The target was the 3'-phosphoesterase domain of a DNA ligase D-type protein from a Candidatus Aenigmatarchaeota archaeon, and the binder was a nanobody.

Target sequence: MPEKKKIFVVHDHRSKQHHFDFRLQWKGSLKSWAIPKKIDPKNLTSRKLAIPTENHPLSYASFQGTIQEGYGKGTVKIWDSGEWEPISLKENKWVFTLKGKRLKGTFVLVRFPAGWLFFKKKS

Starting nanobody: QVQLQESGGGLVQPGGSLRLSCAASGSISDNIELGWYRQAPGKQRELVAAILPRGRRAYADSVKGRFTISRDNAKNTVYLQMNSLKPEDTAVYYCTAWLLTSTNDYWGQGTQVTVSS

Predicted structure:
């Protein structure tokens, strides 16, 4: 049977420390990484730091709004969304496709000593 | 297992207020995400307000400044205070709970809120 399509979302989180939250539907939740640098659609092959953060329920993928107090106070907007498909998921390296409006093609999340690196593979 | 039951819905005039309650029958720990969603006829469910991990509170743009989510751990209850209600707030409101280490979402049966003159 064909697998059900899996969603991804990128939240633009404008807080004291502006960052992007990259979220993949995996095993019933949104597995998430914070990316402190701006994701530039014209330069996706450069490697960007991605810091694992807490998982969220799948329904959080559609959220846009405000976190009013505490850690991460600020606004949250959807910057990109779409479907993703795994290619290879190893403990320290995830290779997958994204079918978003901005993020399209093959991407990598790979572990290194200070966290993870997120980037688009070159063709 | 967690069971959730909403109460406090009803008919209210524009500009009015309602307070929704969500009683939980299982333990709610600081590690879960708690939320209120709503669904109007023919529309997709939307997150209205949530208590995120570490106690952070999040609100949809459509309700900011008007709705407040809170919890009372002693009563094992989550609240949604809805002020300055508009006809656009008419929907079935669902309480949700999500354990950070689990794939299980818990949802209440929903409570109808109708804002009409």
């Amino acid at each position: 049977m064909p697998e059900k399509k899996k969603i991804f979302v990128v939240h633009d989180h404008r807080s004291k420390q502006h960052h992007f939250d990259f979220r993949l539907q995996w095993k019933g939740s949104l597995k998430s990484w914070a990316i402190p640098k701006k994701i530039d659609p014209k330069n996706l092959t450069s490697r960007k730091l991605a810091i694992p953060t807490e998982n969220h329920p799948l329904s959080y993928a559609s959220f846009q709004g405000t976190i009013q107090e505490g850690y991460g106070k600020g606004t949250v907007k959807i910057w990109d969304s779409g479907e993703w498909e795994p290619i290879s998921l190893k403990e320290n390296k995830w290779v997958f496709t994204l079918k978003g409006k901005r993020l399209k093609g093959t991407f990598v999340l790979v572990r290194f000593p200070a966290g993870w690196l997120f980037f688009k593979k070159k063709s | 297992q967690v069971q959730l039951q909403e109460s406090g819905g009803g008919l209210v005039q524009p500009g009015g207020s309602l307070r929704l309650s969500c009683a939980a029958s299982g333990s709610i720990s600081d590690n879960i995400e708690l939320g209120w969603y709503r669904q109007a006829p023919g529309k997709q469910r939307e997150l209205v307000a949530a208590i995120l991990p570490r106690g952070r509170r999040a609100y949809a743009d459509s309700v900011k400044g008007r709705f407040t989510i809170s919890r009372d751990n002693a009563k094992n209850t989550v609240y949604l205070q809805m002020n300055s209600l508009k006809p656009e707030d008419t929907a079935v409101y669902y309480c949700t709970a999500w354990l950070l280490t689990s794939t299980n979402d818990y949802w209440g049966q929903g409570t109808q809120v109708t804002v009409s003159s």

The site ran from the target's Glu54–Pro57 loop, through a short helix, to the Thr66–Ile67 strand and the loop beyond. The nanobody's CDR2 lay along that strand, CDR1 and CDR3 met the first loop, and framework residues covered the helix. Numbering is sequential along each chain, not an antibody scheme.

All structures and binding outcomes here were computer predictions, not measurements. Each mutant was built from and compared with the best design so far, called the reference.

## Mutant 1: positions 53 and 56

Arginine went in place of the binder's Pro53, and tryptophan in place of Arg56. The proline had grazed target Glu54, while Arg56 had formed a salt bridge with it and rested against target Ile67 and Tyr71. The pair was predicted to be severely damaging. No reliable binding pose emerged. Trading a salt bridge for a bulky ring was a plausible cause, but neither substitution was isolated.

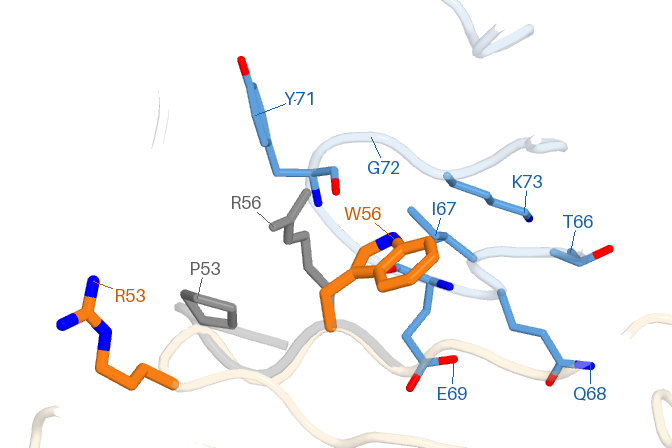
Trp56 and Arg53 overlaid on the earlier design's pose near target Ile67, Glu69 and Tyr71, with old side chains gray, new ones orange and target residues blue. Only one of the repeated predictions is pictured each time, with dashes for its possible hydrogen bonds; the text counts only contacts that most of the models share.

## Mutant 2: positions 59 and 103

This had threonine in place of the binder's Tyr59 and asparagine in place of Thr103. The tyrosine had hydrogen-bonded to target Thr66, backbone to backbone, and leaned on Gln68; Thr103 had only brushed target Lys27 and Gly28.

The combination was predicted to be advantageous and became the reference. Thr59 kept the backbone bond and added a hydrogen bond to target Gln68, while Asn103 bonded to the backbone of target Lys27. Either new polar contact could have helped.

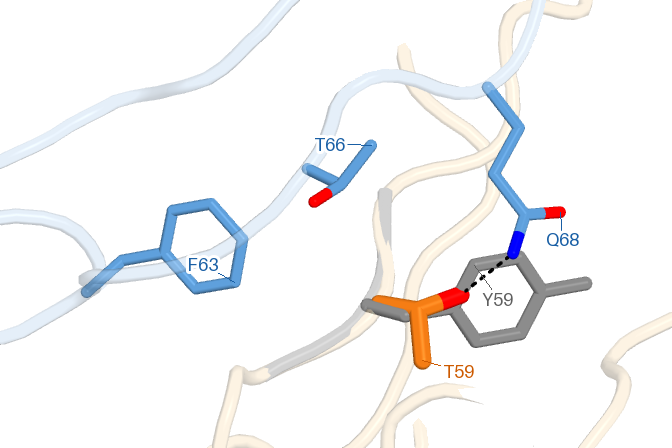
Threonine in place of Tyr59, beside target Phe63, Thr66 and Gln68.

## Mutant 3: positions 33 and 53

Histidines went in place of the binder's Glu33 and Pro53. Glu33 had hydrogen-bonded to target His56 and touched Pro57, and Pro53 had lain against target Glu54. Together they were predicted to be tolerated, leaving the reference unchanged. His33 lacked the hydrogen bond but packed against both target residues, perhaps compensating, and His53 still met target Glu54.

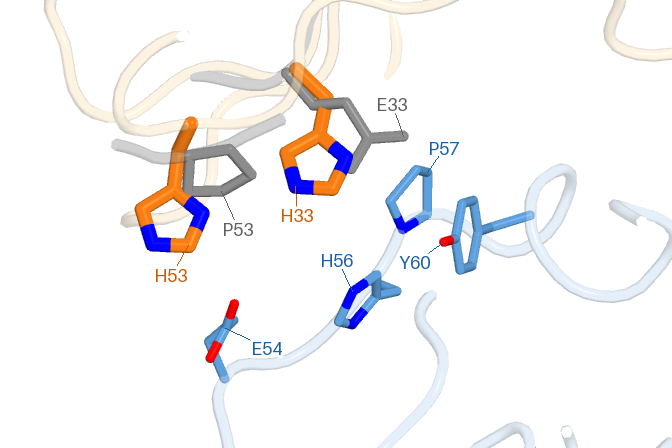
Histidines in place of Glu33 and Pro53, near target Glu54, His56 and Pro57.

## Mutant 4: position 98

Phenylalanine went in place of the binder's Trp98, which had nestled against target Ser29, Asn55, His56 and Pro57. Predicted to be advantageous, this substitution was carried forward. The smaller ring kept the same partners, and the binder's Asn103 switched its hydrogen bond from target Lys27 to Asn55. Phenylalanine may have filled the spot while letting CDR3 settle more comfortably.

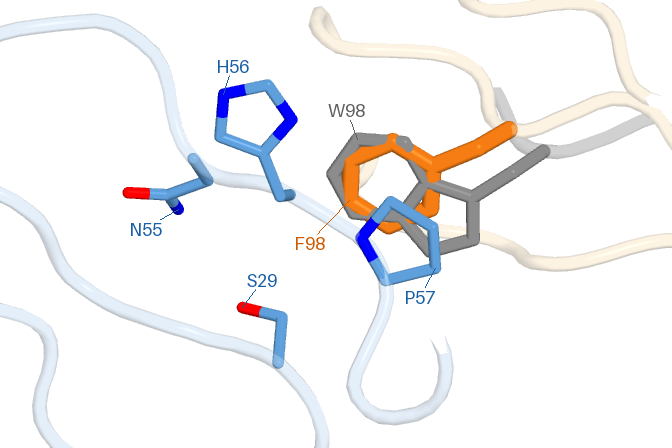
Phenylalanine in place of Trp98, among target Ser29, Asn55, His56 and Pro57.

## Mutant 5: positions 57 and 58

Here threonine stood in place of the binder's Arg57, and tyrosine in place of Ala58. Arg57 had paired backbones with target Gln68 and made a salt bridge and backbone hydrogen bond with Glu69; Ala58 had sat against target Phe63.

The result was predicted to be heavily damaging, and no trustworthy pose was found. A large ring at the alanine's position might have pushed the paired backbones apart, though the threonine could also have contributed.

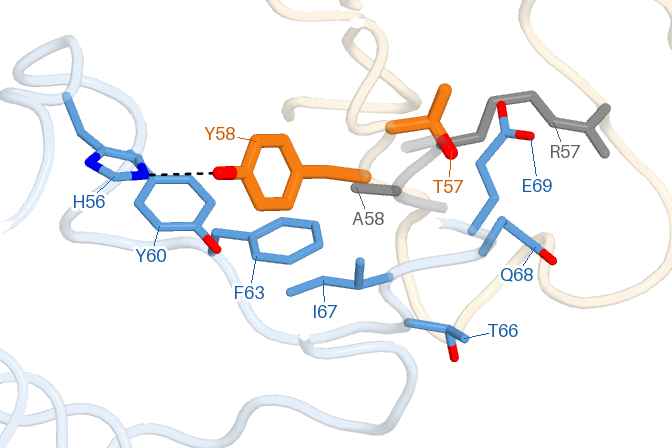
Threonine in place of Arg57 and tyrosine in place of Ala58, near target Phe63, Ile67, Gln68 and Glu69.

## Mutant 6: positions 53 and 59

The substitutions were histidine in place of the binder's Pro53, which had skimmed target Glu54, and methionine in place of Thr59, which had hydrogen-bonded to target Thr66 and Gln68. They were predicted to be tolerated but were not kept. His53 made no lasting contact. Met59 retained the backbone bond and packed against target Gln68, suggesting that a hydrogen bond to that glutamine was optional.

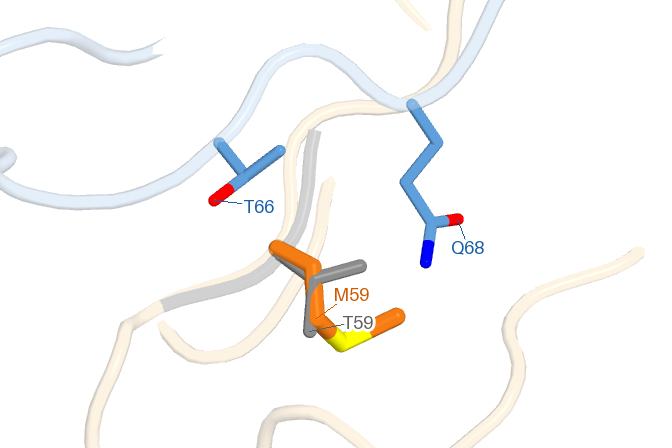
Methionine in place of Thr59, beside target Thr66 and Gln68.

## Mutant 7: position 52

Valine went in place of the binder's Leu52, which had only lightly touched target His56, Tyr60 and Ile67. This small trim was predicted to be very damaging. Val52 had no consistent target contact, and the binder's Glu33 lost its hydrogen bond to target His56. Leucine may have filled space and supported its neighbors, but the contacts did not explain so large an effect.

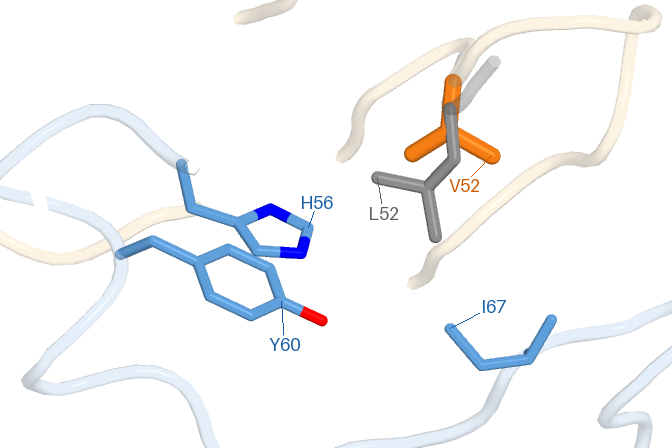
Valine in place of Leu52, facing target His56, Tyr60 and Ile67.

## Mutant 8: position 57

With leucine in place of the binder's Arg57, the residue that had engaged target Gln68 and Glu69 became nonpolar. This was predicted to be tolerated, and the reference stood. Leu57 kept only the backbone bond to target Gln68, and the binder's Arg56 lost a hydrogen bond to the backbone of target Tyr71. The salt bridge to target Glu69 apparently added little.

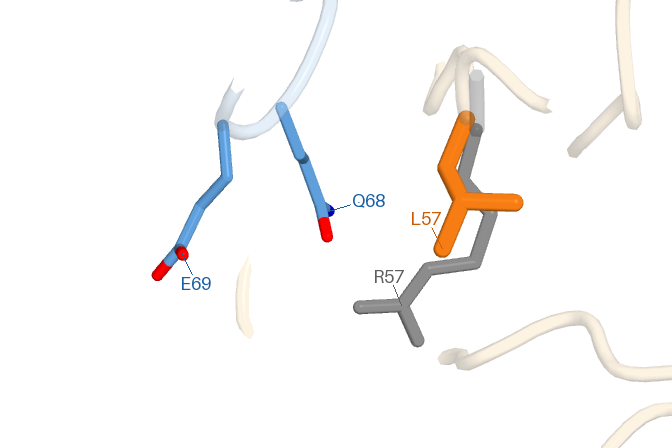
Leucine in place of Arg57, next to target Gln68 and Glu69.

## Mutant 9: position 100

Valine went in place of the binder's Leu100, which had rested on target Glu54 and Asn55. The shorter side chain was predicted to be tolerated, without displacing the reference. Val100 still reached target Glu54, but neither it nor the binder's Asn103 packed against Asn55, so that packing was probably minor.

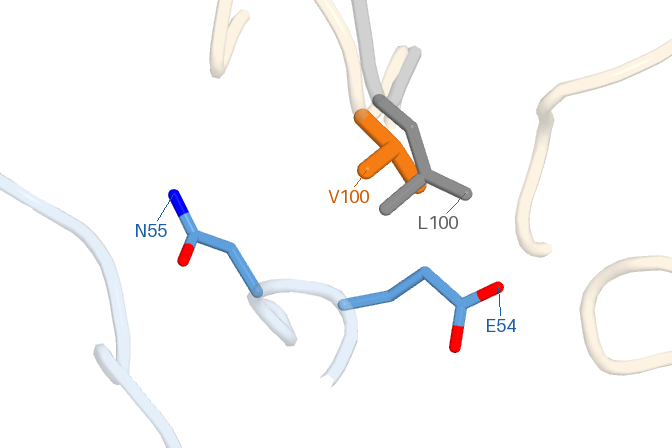
Valine in place of Leu100, by target Glu54 and Asn55.

## Mutant 10: positions 57 and 59

This mutant carried isoleucine in place of the binder's Arg57, which had contacted target Gln68 and Glu69, and asparagine in place of Thr59, which had bonded to target Thr66 and Gln68. Both together were predicted to be neutral, so the reference stayed. The salt bridge disappeared, but both backbone pairings survived and Asn59 hydrogen-bonded to target Gln68. Main-chain pairing seemed to matter most here.

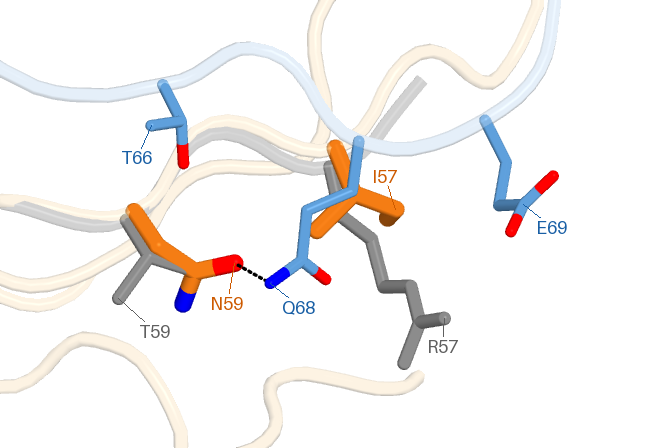
Isoleucine in place of Arg57 and asparagine in place of Thr59, along target Thr66, Gln68 and Glu69.

## Mutant 11: position 57

Lysine went in place of the binder's Arg57, the partner of target Gln68 and Glu69. It was predicted to be tolerated and was not adopted. Despite its charge, Lys57 formed no salt bridge, keeping just the backbone bond and packing with target Gln68. That again suggested the ion pair was dispensable.

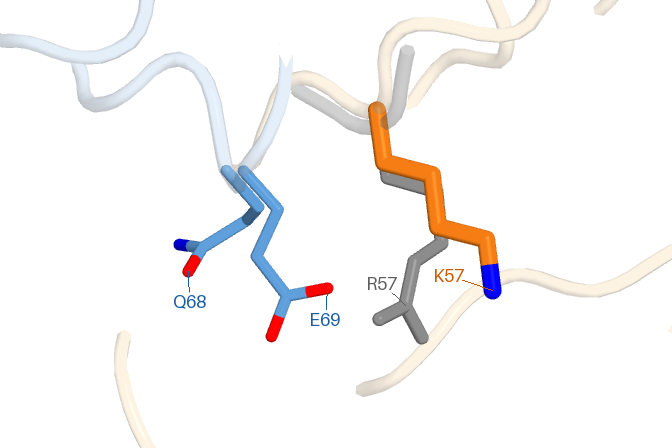
Lysine in place of Arg57, near target Gln68 and Glu69.

## Mutant 12: positions 52 and 98

Isoleucine went in place of the binder's Leu52, loosely in touch with target His56, Tyr60 and Ile67, and serine in place of Phe98, which had covered target Ser29 and Asn55–Pro57. This pairing was predicted to be strongly damaging.

Ile52 packed against target Ile67, but Ser98 reached only Pro57, and the binder's Asn103 let go of target Asn55. Removing the ring probably left a gap. Isoleucine could have shared the blame, being branched close to the backbone like the earlier valine at 52.

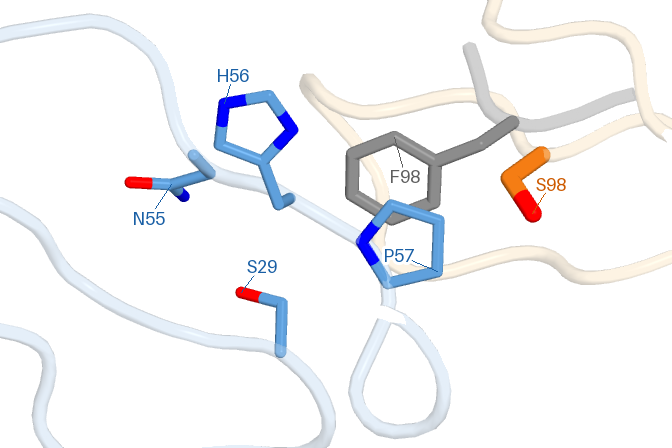
Serine in place of Phe98, opposite target Ser29, Asn55, His56 and Pro57.

## Mutant 13: positions 54 and 57

Proline stood in place of the binder's Arg54, which had barely reached target Glu54, and glycine in place of Arg57, which had held target Gln68 and Glu69. The two were predicted to be highly damaging. Pro54 found no regular partner, Gly57 kept only its backbone bond, and the binder's Ala58 came off target Phe63. Since other replacements at 57 had been tolerated, proline's rigidity or glycine's flexibility may have disturbed CDR2.

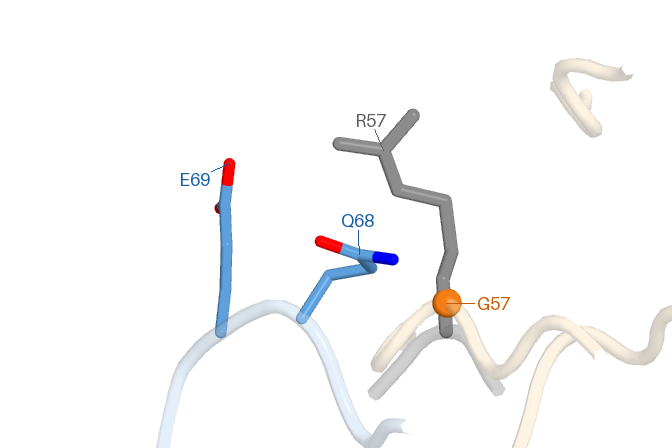
Glycine in place of Arg57, beside target Gln68 and Glu69.

## Mutant 14: position 53

Isoleucine went in place of the binder's Pro53, which had made only glancing contact with target Glu54. This was predicted to be advantageous, and the mutant became the reference. Ile53 packed against that glutamate, plausibly covering its aliphatic stem. Histidine had also touched it in one double mutant without a gain, so shape probably counted as well as contact.

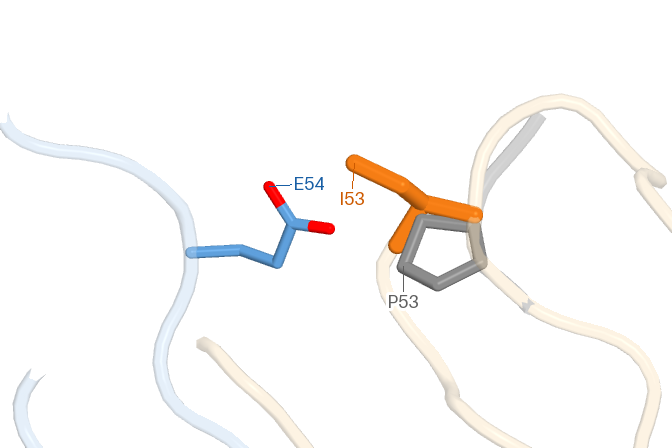
Isoleucine in place of Pro53, with target Glu54.

## Mutant 15: positions 56 and 58

Asparagine went in place of the binder's Arg56, and glutamate in place of Ala58. Arg56 had bridged to target Glu54 and hydrogen-bonded to the Tyr71 backbone, while Ala58 had touched target Phe63. The prediction was that these were severely damaging, with no dependable pose. Losing the salt bridge, or forcing a charge against an aromatic surface, could each have been responsible.

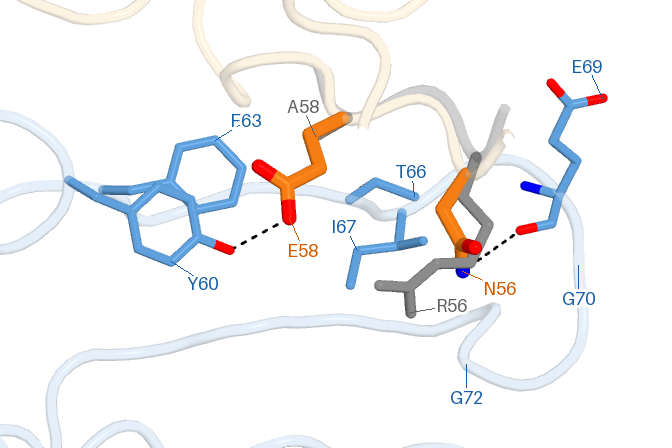
Asparagine in place of Arg56 and glutamate in place of Ala58, near target Phe63, Ile67 and Glu69.

## Mutant 16: position 57

Leucine in place of the binder's Arg57, still the partner of target Gln68 and Glu69, was now tried alongside Ile53. It was predicted to be tolerated, and the reference remained. Leu57 kept the backbone bond and packed against target Gln68, which apparently sufficed without the salt bridge.

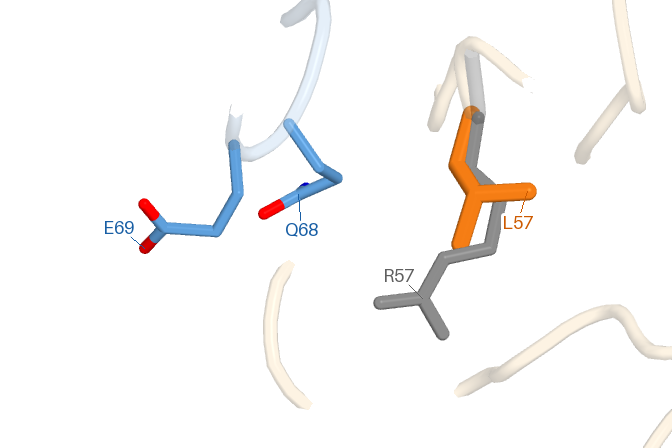
Leucine in place of Arg57, with target Gln68 and Glu69.

## Mutant 17: position 56

Leucine went in place of the binder's Arg56, which had bonded to target Glu54 and the Tyr71 backbone. On its own, this was predicted to be damaging. Leu56 packed against target Ile67, and the binder's Arg54 picked up a salt bridge to target Glu54, without making up the loss. The bond to target Tyr71 had also vanished in tolerated mutants, so the salt bridge from 56 was probably the important part.

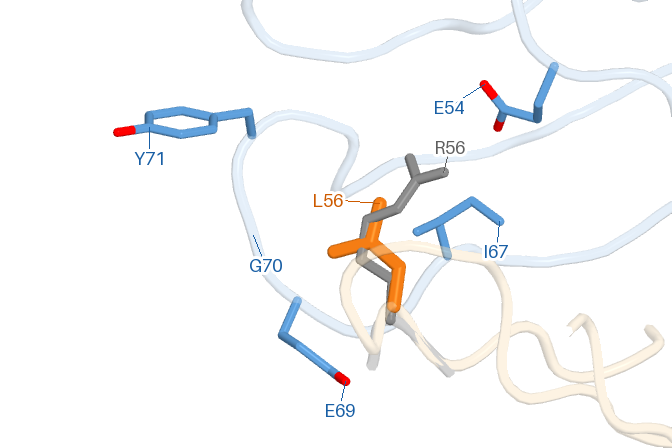
Leucine in place of Arg56, near target Glu54, Ile67 and Tyr71.

## Mutant 18: position 33

Valine went in place of the binder's Glu33, which had hydrogen-bonded to target His56 and lain against Pro57. The substitution was predicted to be very damaging. Val33 made no stable target contact. Because histidine had been tolerated here without the hydrogen bond, valine was probably just too short to reach the loop.

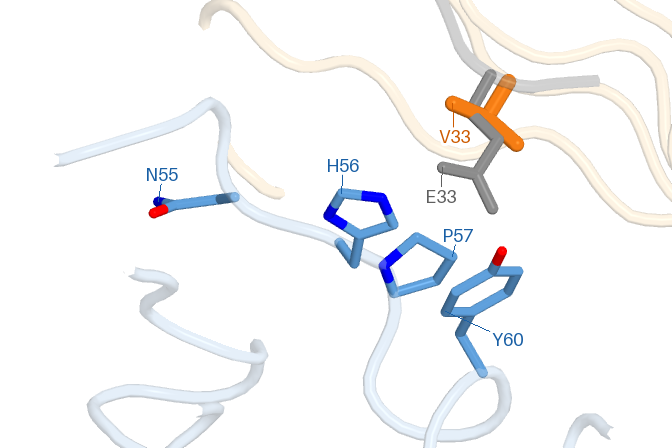
Valine in place of Glu33, facing target Asn55, His56, Pro57 and Tyr60.

## The final design

The best design was mutant 14, carrying Ile53, Thr59, Phe98 and Asn103. It was predicted to bind far better than the starting nanobody, with a confidently modelled interface.

Final sequence: QVQLQESGGGLVQPGGSLRLSCAASGSISDNIELGWYRQAPGKQRELVAAILIRGRRATADSVKGRFTISRDNAKNTVYLQMNSLKPEDTAVYYCTAFLLTSNNDYWGQGTQVTVSS

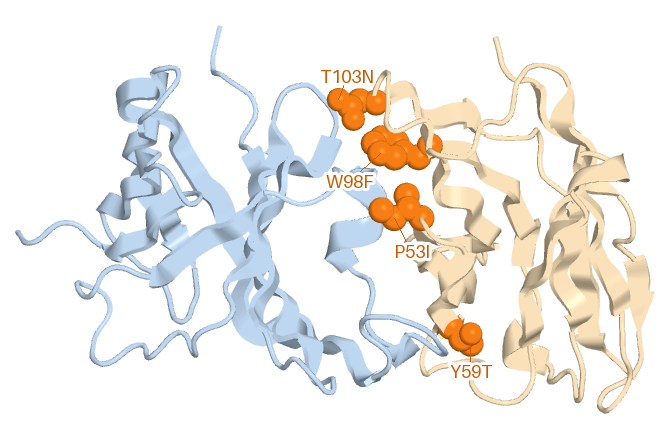
The whole final complex, with the target pale blue, the binder pale orange and side chains that differ from the start as orange spheres.

Against the target's Glu54–Pro57 loop, the predictions favored phenylalanine at binder position 98, a side chain at 33 long enough to reach target His56, and arginine at 56 with isoleucine at 53 meeting target Glu54. They also favored keeping the binder's Leu52. Asn103 added a hydrogen bond to target Asn55, though its benefit was never isolated.

Along the target's Thr66–Gln68 stretch, they favored intact backbone pairing through binder positions 57 and 59, where several side chains served. The binder's Tyr37, Leu47 and Asp61 contacted target Ser59, Tyr60 and Lys77, respectively, but were never varied.

The clearest things to avoid in the binder were valine at 33 or 52 and leucine at 56. Bulk or charge in place of Ala58, serine at 98, and proline at 54 with glycine at 57 were also disfavored, though only in double mutants.